Q: How can a small protein cover a greasy patch of helix, satisfy the charges around it and pair with the backbone of a nearby strand? That is the problem posed by this site on a DsrE family protein from Anaerobiospirillum.

The target is: MKESFIINCPATLTHGHQSLIDMIASVEDKRTICALIFMGAAAPIAAANTSMLSNCFGPQSAMTSDDMEKIHKLTKLYQKLALDHGAKLLVCGKAARSRGLTEQSMLAEGFEFSGYMEILALLNRKDEKVITW

The starting minibinder, 63 residues long, is: NLVKKADRLLKKGYELRDEYLAQGKKMTPKLAKKVDKLEDQQEKVVYKMIDAGMAERNHPTHP

Folding the sequences together gives this model.
Amino acid sequence: MKESFIINCPATLTHGHQSLIDMIASVEDKRTICALIFMGAAAPIAAANTSMLSNCFGPQSAMTSDDMEKIHKLTKLYQKLALDHGAKLLVCGKAARSRGLTEQSMLAEGFEFSGYMEILALLNRKDEKVITW
Amino acid sequence: NLVKKADRLLKKGYELRDEYLAQGKKMTPKLAKKVDKLEDQQEKVVYKMIDAGMAERNHPTHP
Repeated sequence: MKESFIINCPATLTHGHQSLIDMIASVEDKRTICALIFMGAAAPIAAANTSMLSNCFGPQSAMTSDDMEKIHKLTKLYQKLALDHGAKLLVCGKAARSRGLTEQSMLAEGFEFSGYMEILALLNRKDEKVITW
Repeated sequence: NLVKKADRLLKKGYELRDEYLAQGKKMTPKLAKKVDKLEDQQEKVVYKMIDAGMAERNHPTHP
């Protein structure tokens, strides 16, 4: 059975993302993972670099360059994880646009925009398992 | 129920895609408004389906 992950964990909650990465890395059959879909506050994970990531939080954010670097390391870990499993990396277009990620060039390599129609179809399917994080 | 509502919103999505293609892939202001409204409706149902447990939930530790 193929599995997909809807990732709602805020980008700032880095331990939550590390736990998910570790769990997916332990999956014996790498071809069972279909997609990693970043929604809501997880959308900054898809940012191409720390500058784009910083813009996701706005000018009044108290986050430091070290904070941005920690989050962007998760981006790279997810990229490797998706490559290893042959999984899609998707970011919710609405969540990304609201945070300033409006063009493909603003996304890290491998990430693509997804619409709510694709997510809704995924949740409504009976032959795939969806896990939220 | 949520499954039937999800099916209706998916059908509307395909109808708007067909309209887009029939207009030569032109995103007119009228079509863009329809798409935006539908996306909002789809978002609401997606979150309701998640809250109703239609996806297996794993909860990360919060600070």

A: The binder lays two helices over the target's Tyr116, Met117, Leu120 and Leu123, and runs a loop along the strand from Lys129 to Trp133. All structures and outcomes here are computed, not measured. Changes are always in the binder, and other residues are the target's unless stated.

Q: Loop threonine 61 grazes the target's Leu13. Does changing it to leucine improve binding over the starting design?

A: No, predicted binding is on a par. The leucine finds no lasting contact, so its greasy surface probably goes unused.

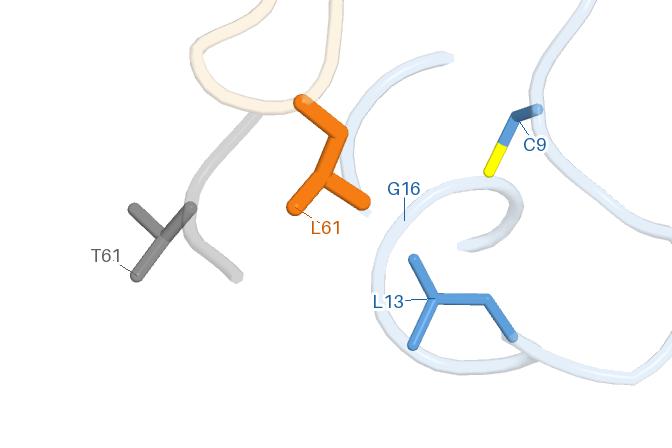
Threonine 61 to leucine near Cys9, Leu13 and Gly16, with the old binder laid onto the new pose, the old side chain gray, the new one orange and target residues blue. Throughout, dashed lines are the polar contacts of just the one model drawn; the discussion ignores those that don't recur across predictions.

Q: In the second helix, does aspartate 40 to glutamine with glutamine 42 to isoleucine enhance affinity? The aspartate forms a salt bridge with Lys94; the old glutamine lies against Tyr116, Met117 and Leu120 and hydrogen-bonds to the Met117 backbone.

A: No, computed affinity is comparable. Both polar links vanish, but isoleucine keeps the same neighbours, suggesting that packing can compensate.

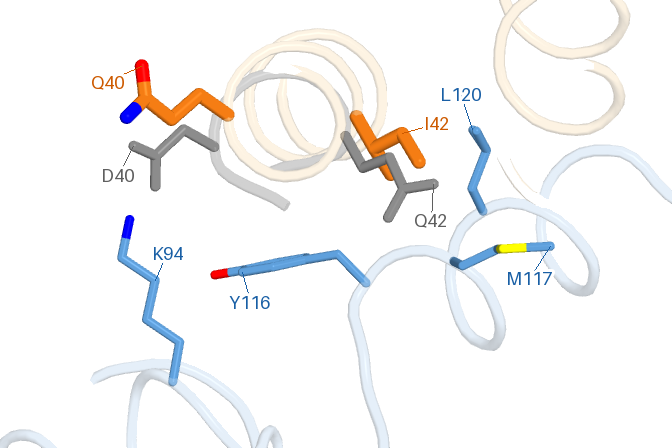
Aspartate 40 to glutamine and glutamine 42 to isoleucine, with Lys94, Tyr116, Met117 and Leu120.

Q: Tyrosine 47 to arginine replaces a second-helix ring resting on the target's Met39. Does this mutant retain, exceed or fall short of the running best's binding?

A: It is predicted to retain it. Arginine only brushes Tyr116, while binder Asn58 gains contact with Ile131. The ring seems dispensable.

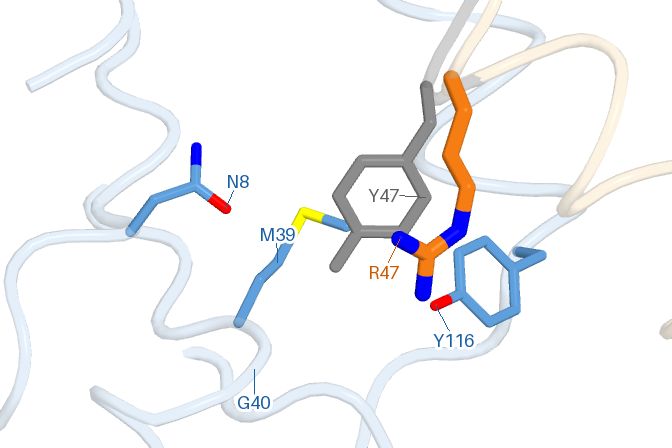
Tyrosine 47 to arginine, with Asn8, Met39, Gly40 and Tyr116.

Q: What happens with glutamine 42 to arginine and asparagine 58 to aspartate? The glutamine sits on the greasy patch; the loop asparagine touches Trp133 and pairs backbones with Thr132.

A: Predicted binding gets weaker. No reliable pose emerges, so contacts cannot show which new charge is responsible.

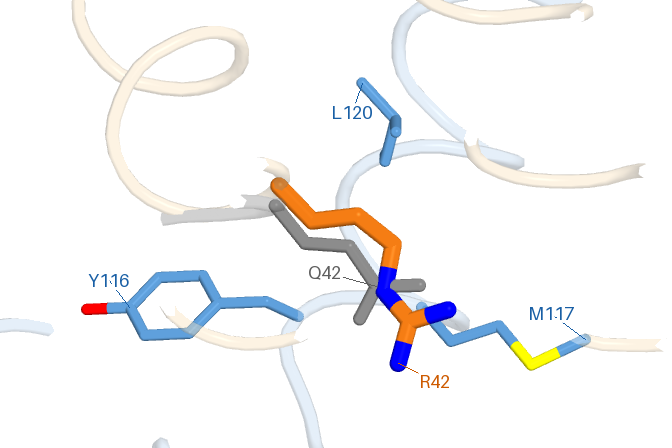
Glutamine 42 to arginine, with Tyr116, Met117 and Leu120.

Q: Is binding lost with glutamine 42 to arginine, valine 46 to lysine and glutamate 56 to lysine? The valine, a turn beyond the glutamine, nestles among Tyr116, Ile119, Leu120 and Leu123. The loop glutamate bridges to Lys129 and pairs backbones with Val130 and Thr132.

A: Yes, modelled binding declines sharply, with no dependable pose. Burying charge and facing Lys129 with another lysine are both plausible causes.

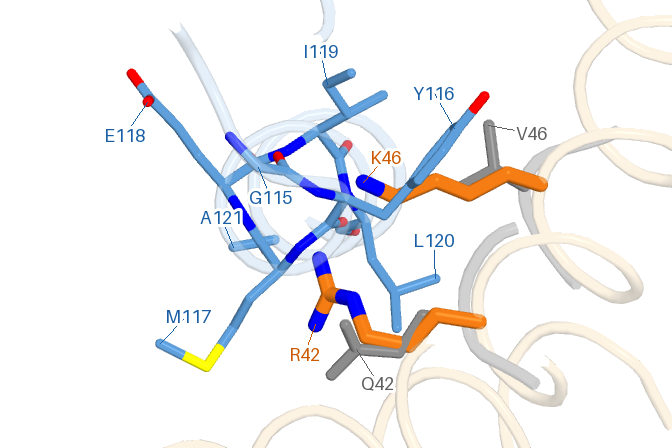
Valine 46 to lysine and glutamine 42 to arginine, laid onto the earlier pose beside Gly115 through Ala121.

Q: Does binding improve with valine 3 to serine, glutamate 39 to aspartate and methionine 54 to phenylalanine? The first-helix valine grazes Asn124, the second-helix glutamate forms a salt bridge with Arg97, and the loop methionine brushes Leu123.

A: Yes, predicted binding improves, making this the running best. Serine hydrogen-bonds to Asn124, aspartate trades the bridge for light contact with Lys94 and Tyr116, and phenylalanine skims Leu123, Asn124 and Val130. Binder Ile50 also settles against Leu123. The new bond may help, but no change is isolated.

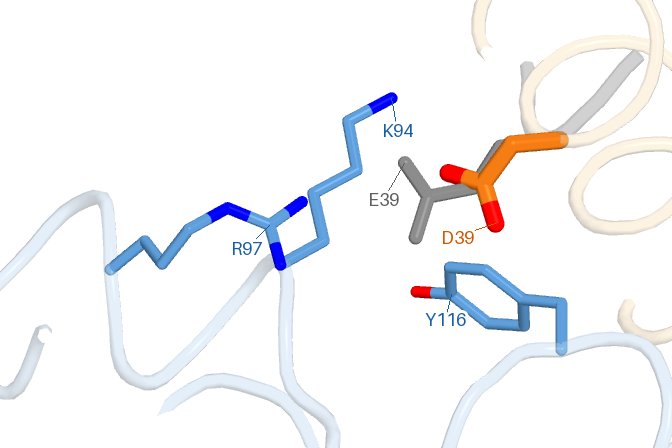
Glutamate 39 to aspartate, with Lys94, Arg97 and Tyr116.

Q: Is affinity enhanced by valine 46 to phenylalanine, alanine 55 to aspartate and glutamate 56 to alanine? The valine occupies the greasy patch, the loop alanine touches Val130, and the glutamate holds Lys129 and the strand.

A: No, predicted affinity is greatly diminished, and the pose is uncertain. Crowding, charge beside Val130 and a lost salt bridge could each contribute.

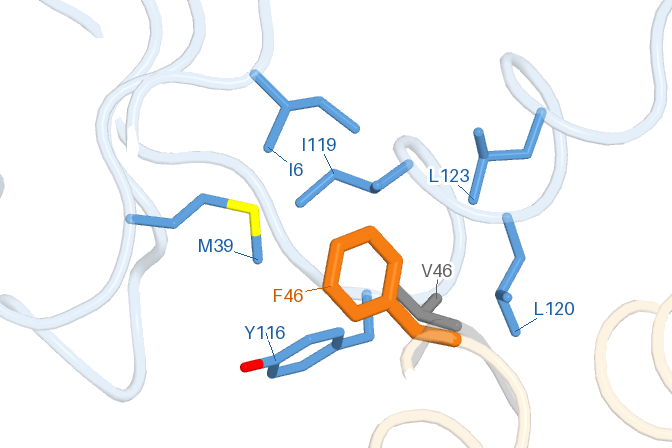
Valine 46 to phenylalanine, with Tyr116, Ile119, Leu120 and Leu123.

Q: How does leucine 9 to asparagine compare with the running best? This first-helix leucine leans on Leu120.

A: It falls far short in the prediction. Asparagine hardly reaches Leu120. Leucine probably seals that greasy contact, and may also support the binder's fold.

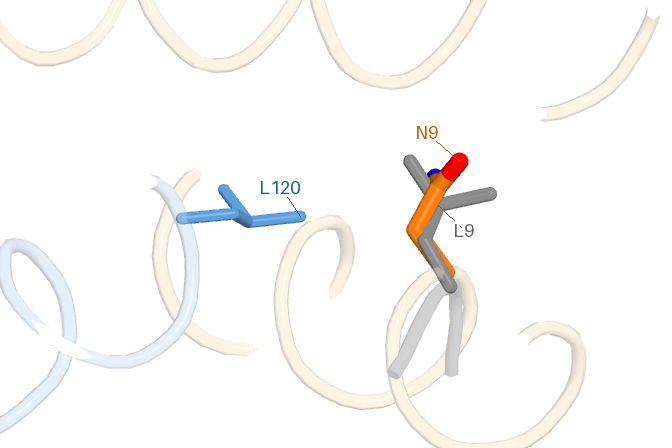
Leucine 9 to asparagine, beside Leu120.

Q: What happens with aspartate 7 to tyrosine, in the same helix? The aspartate hydrogen-bonds to Asn124.

A: Computed binding weakens. Tyrosine merely grazes Asn124, apparently a poor exchange for the bond.

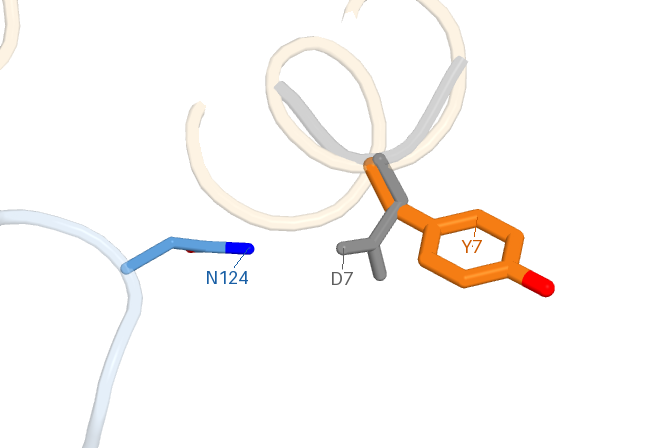
Aspartate 7 to tyrosine, beside Asn124.

Q: Is binding lost with glutamine 42 to alanine and tyrosine 47 to phenylalanine? The glutamine still contacts Tyr116, Met117 and Leu120, and the tyrosine Met39.

A: No, a gain is predicted, and both changes carry forward. Alanine touches Tyr116 and Met117, and phenylalanine Met39 and Tyr116. Binder Leu38 replaces binder Tyr14 against Met117. Binder Asp39 now presses on Tyr116 and bonds to its backbone, while binder Glu43 loses its hydrogen bond to that residue. The smaller side chains may together let the helix settle better.

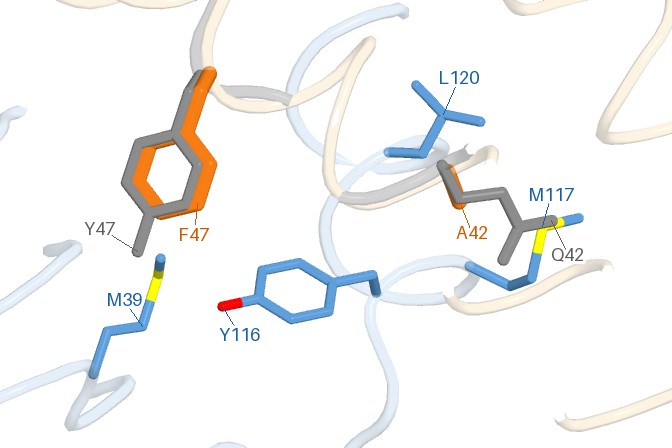
Glutamine 42 to alanine and tyrosine 47 to phenylalanine, with Met39, Tyr116, Met117 and Leu120.

Q: Does binding improve with aspartate 39 to glutamine, methionine 49 to phenylalanine and histidine 59 to valine? The aspartate holds Tyr116, the second-helix methionine meets Leu123 and Asn124, and the loop histidine has no regular partner.

A: No, predicted binding declines. Glutamine bonds to the Tyr116 and Met117 backbone, phenylalanine adds Leu120, valine brushes Trp133, and binder Leu10 reaches Asn124. However, binder Asp40 loses Lys94 and binder Ile50 loses Leu123, perhaps because the added bulk shifts the helix.

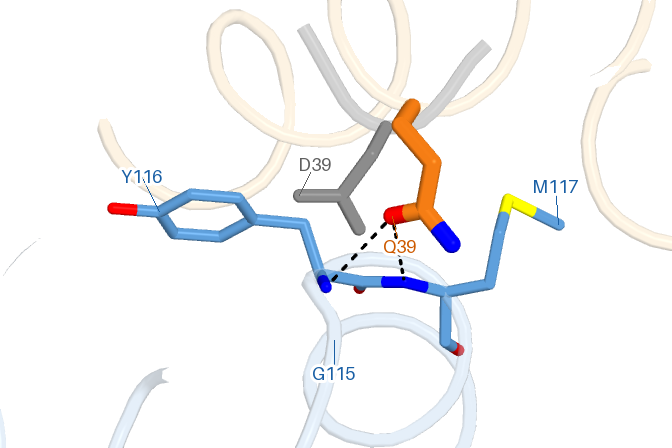
Aspartate 39 to glutamine, with Gly115, Tyr116 and Met117.

Q: Do phenylalanine 47 to leucine, isoleucine 50 to lysine and glutamate 56 to proline enhance affinity? The ring covers Met39 and Tyr116, the isoleucine meets Leu123, and the glutamate holds Lys129 and the strand.

A: No, computed affinity is much diminished, without a trustworthy pose. Proline lacks the backbone hydrogen used in strand pairing, and lysine brings charge to a greasy spot; either could be costly.

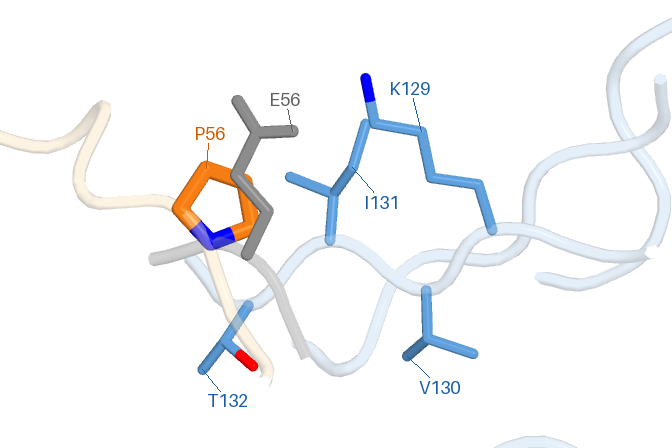
Glutamate 56 to proline, with Lys129 through Thr132.

Q: Does asparagine 58 to lysine retain, exceed or fall short of the running best's binding? The asparagine lies against Ile131 and Trp133 and pairs backbones with Thr132.

A: It is predicted to exceed it, and becomes the running best. Lysine makes the same contacts, so they do not explain the gain.

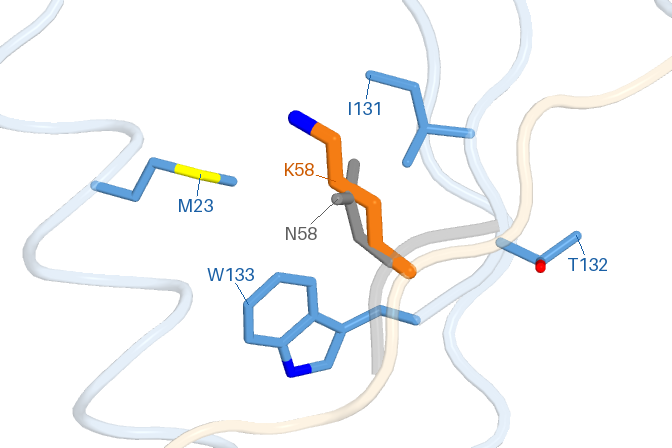
Asparagine 58 to lysine, with Met23, Ile131, Thr132 and Trp133.

Q: What happens with glutamate 43 to valine and valine 46 to phenylalanine? This second-helix glutamate bridges to Lys94 and touches Tyr116, beside the old valine's greasy seat.

A: Modelled binding gets far weaker, with no settled pose. Both mutants with phenylalanine here fare badly, suggesting limited room, though neither tests it alone.

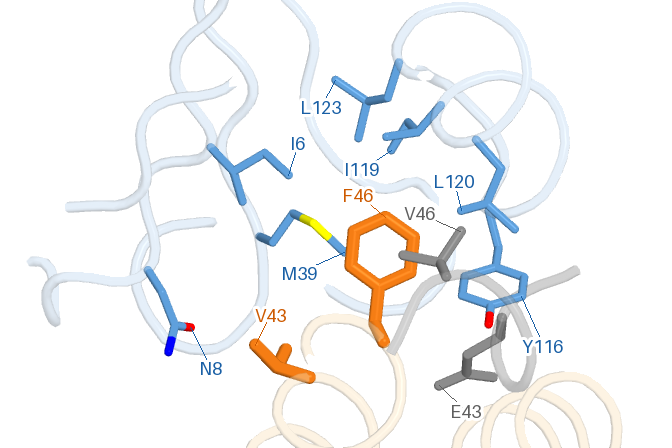
Glutamate 43 to valine and valine 46 to phenylalanine, with Tyr116, Ile119, Leu120 and Leu123.

Q: Is binding lost with lysine 30 to serine, glutamate 56 to aspartate and arginine 57 to glutamine? The second-helix lysine has no stable target partner, the glutamate holds Lys129 and the strand, and the loop arginine skims Thr132.

A: No, predicted binding is preserved, and the running best stands. Serine stays free and glutamine rests on Thr132. Aspartate keeps the salt bridge and backbone pairing, which probably explains the tolerance.

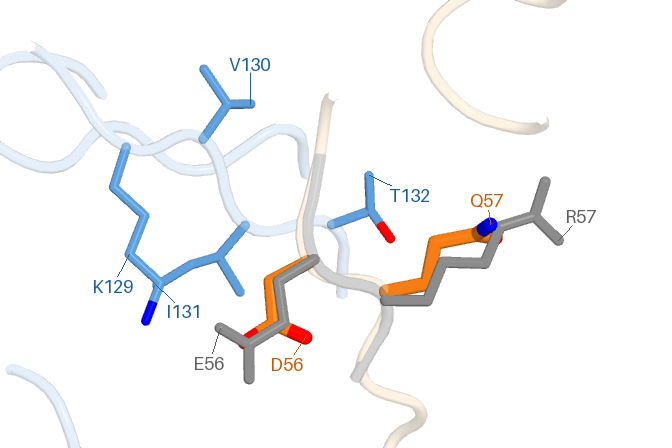
Glutamate 56 to aspartate and arginine 57 to glutamine, with Lys129 through Thr132.

Q: Does arginine 57 to glutamate, at that glancing Thr132 contact, improve binding?

A: No, it is computed to be on a par. The contact stays faint, and binder Glu43 loses its packing against Lys94. Charge at binder position 57 seems to matter little.

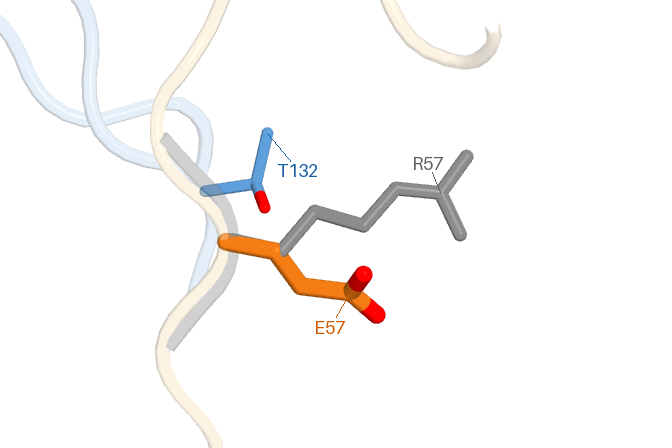
Arginine 57 to glutamate, beside Thr132.

Q: Is affinity enhanced by valine 45 to leucine, glutamate 56 to aspartate and threonine 61 to leucine? The second-helix valine touches Leu120, the glutamate holds Lys129 and the strand, and the threonine now skims His15, Gly16, Ser19 and Trp133.

A: No, expected affinity is comparable. The first two keep their partners, binder Leu61 brushes Leu13, His15 and Gly16, and binder Glu43 again loses packing against Lys94. Similar chemistry apparently does a similar job.

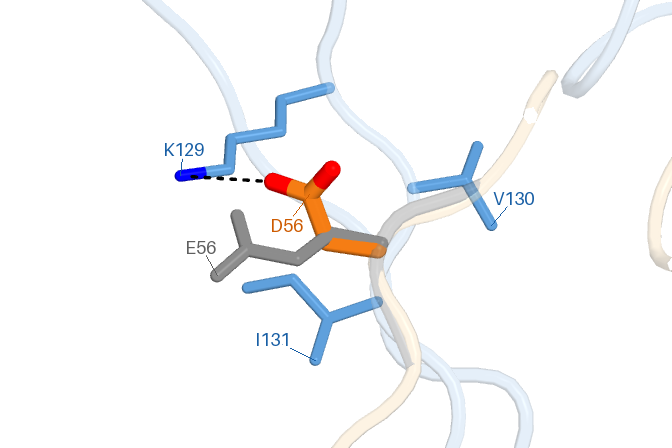
Glutamate 56 to aspartate, with Lys129, Val130 and Ile131.

Q: How does leucine 38 to phenylalanine compare with the running best? This second-helix leucine rests on Met117.

A: Its predicted binding falls short. The ring still meets Met117, binder Tyr14 returns there, and binder Glu43 regains its Tyr116 bond. But binder Asp39 loses Tyr116 and binder Ala42 loses Met117, so the bulk seems to undo the earlier settling.

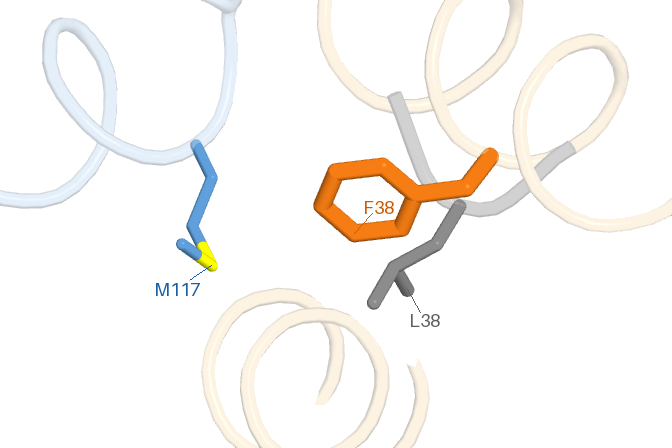
Leucine 38 to phenylalanine, beside Met117.

Q: Which design is best overall?

A: The binder carrying Ser3, Asp39, Ala42, Phe47, Phe54 and Lys58, which has a confident modelled interface and is predicted to bind far better than the start.

Its sequence is: NLSKKADRLLKKGYELRDEYLAQGKKMTPKLAKKVDKLDDQAEKVVFKMIDAGFAERKHPTHP

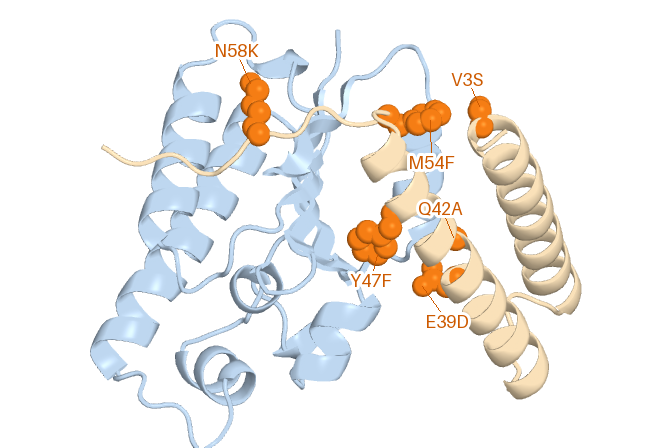
The final complex, with the target pale blue, the binder pale orange and side chains that differ from the start as orange spheres.

Q: What does this target want from a binder?

A: The predictions favor a greasy core of modest size: binder Leu9 against Leu120, binder Leu38 against Met117, binder Val46 in the middle of the patch and binder Ile50 against Leu123. Binder Ala42 and Phe47 are favored as a pair.

Around that core, they favor polar partners: binder Ser3 and Asp7 for Asn124, binder Asp39 for the Tyr116 and Met117 backbone, and an acid facing Lys94. The loop does best paired with the target strand, with either acid at binder position 56 and lysine at 58, while 57 and 61 are permissive.

They disfavor asparagine at binder position 9 and the aromatic replacements at 7 and 38. Less certainly, because those changes come in groups, they warn against bulk at 46, positive charge at 42, 46 or 50, and losing the acid at 56.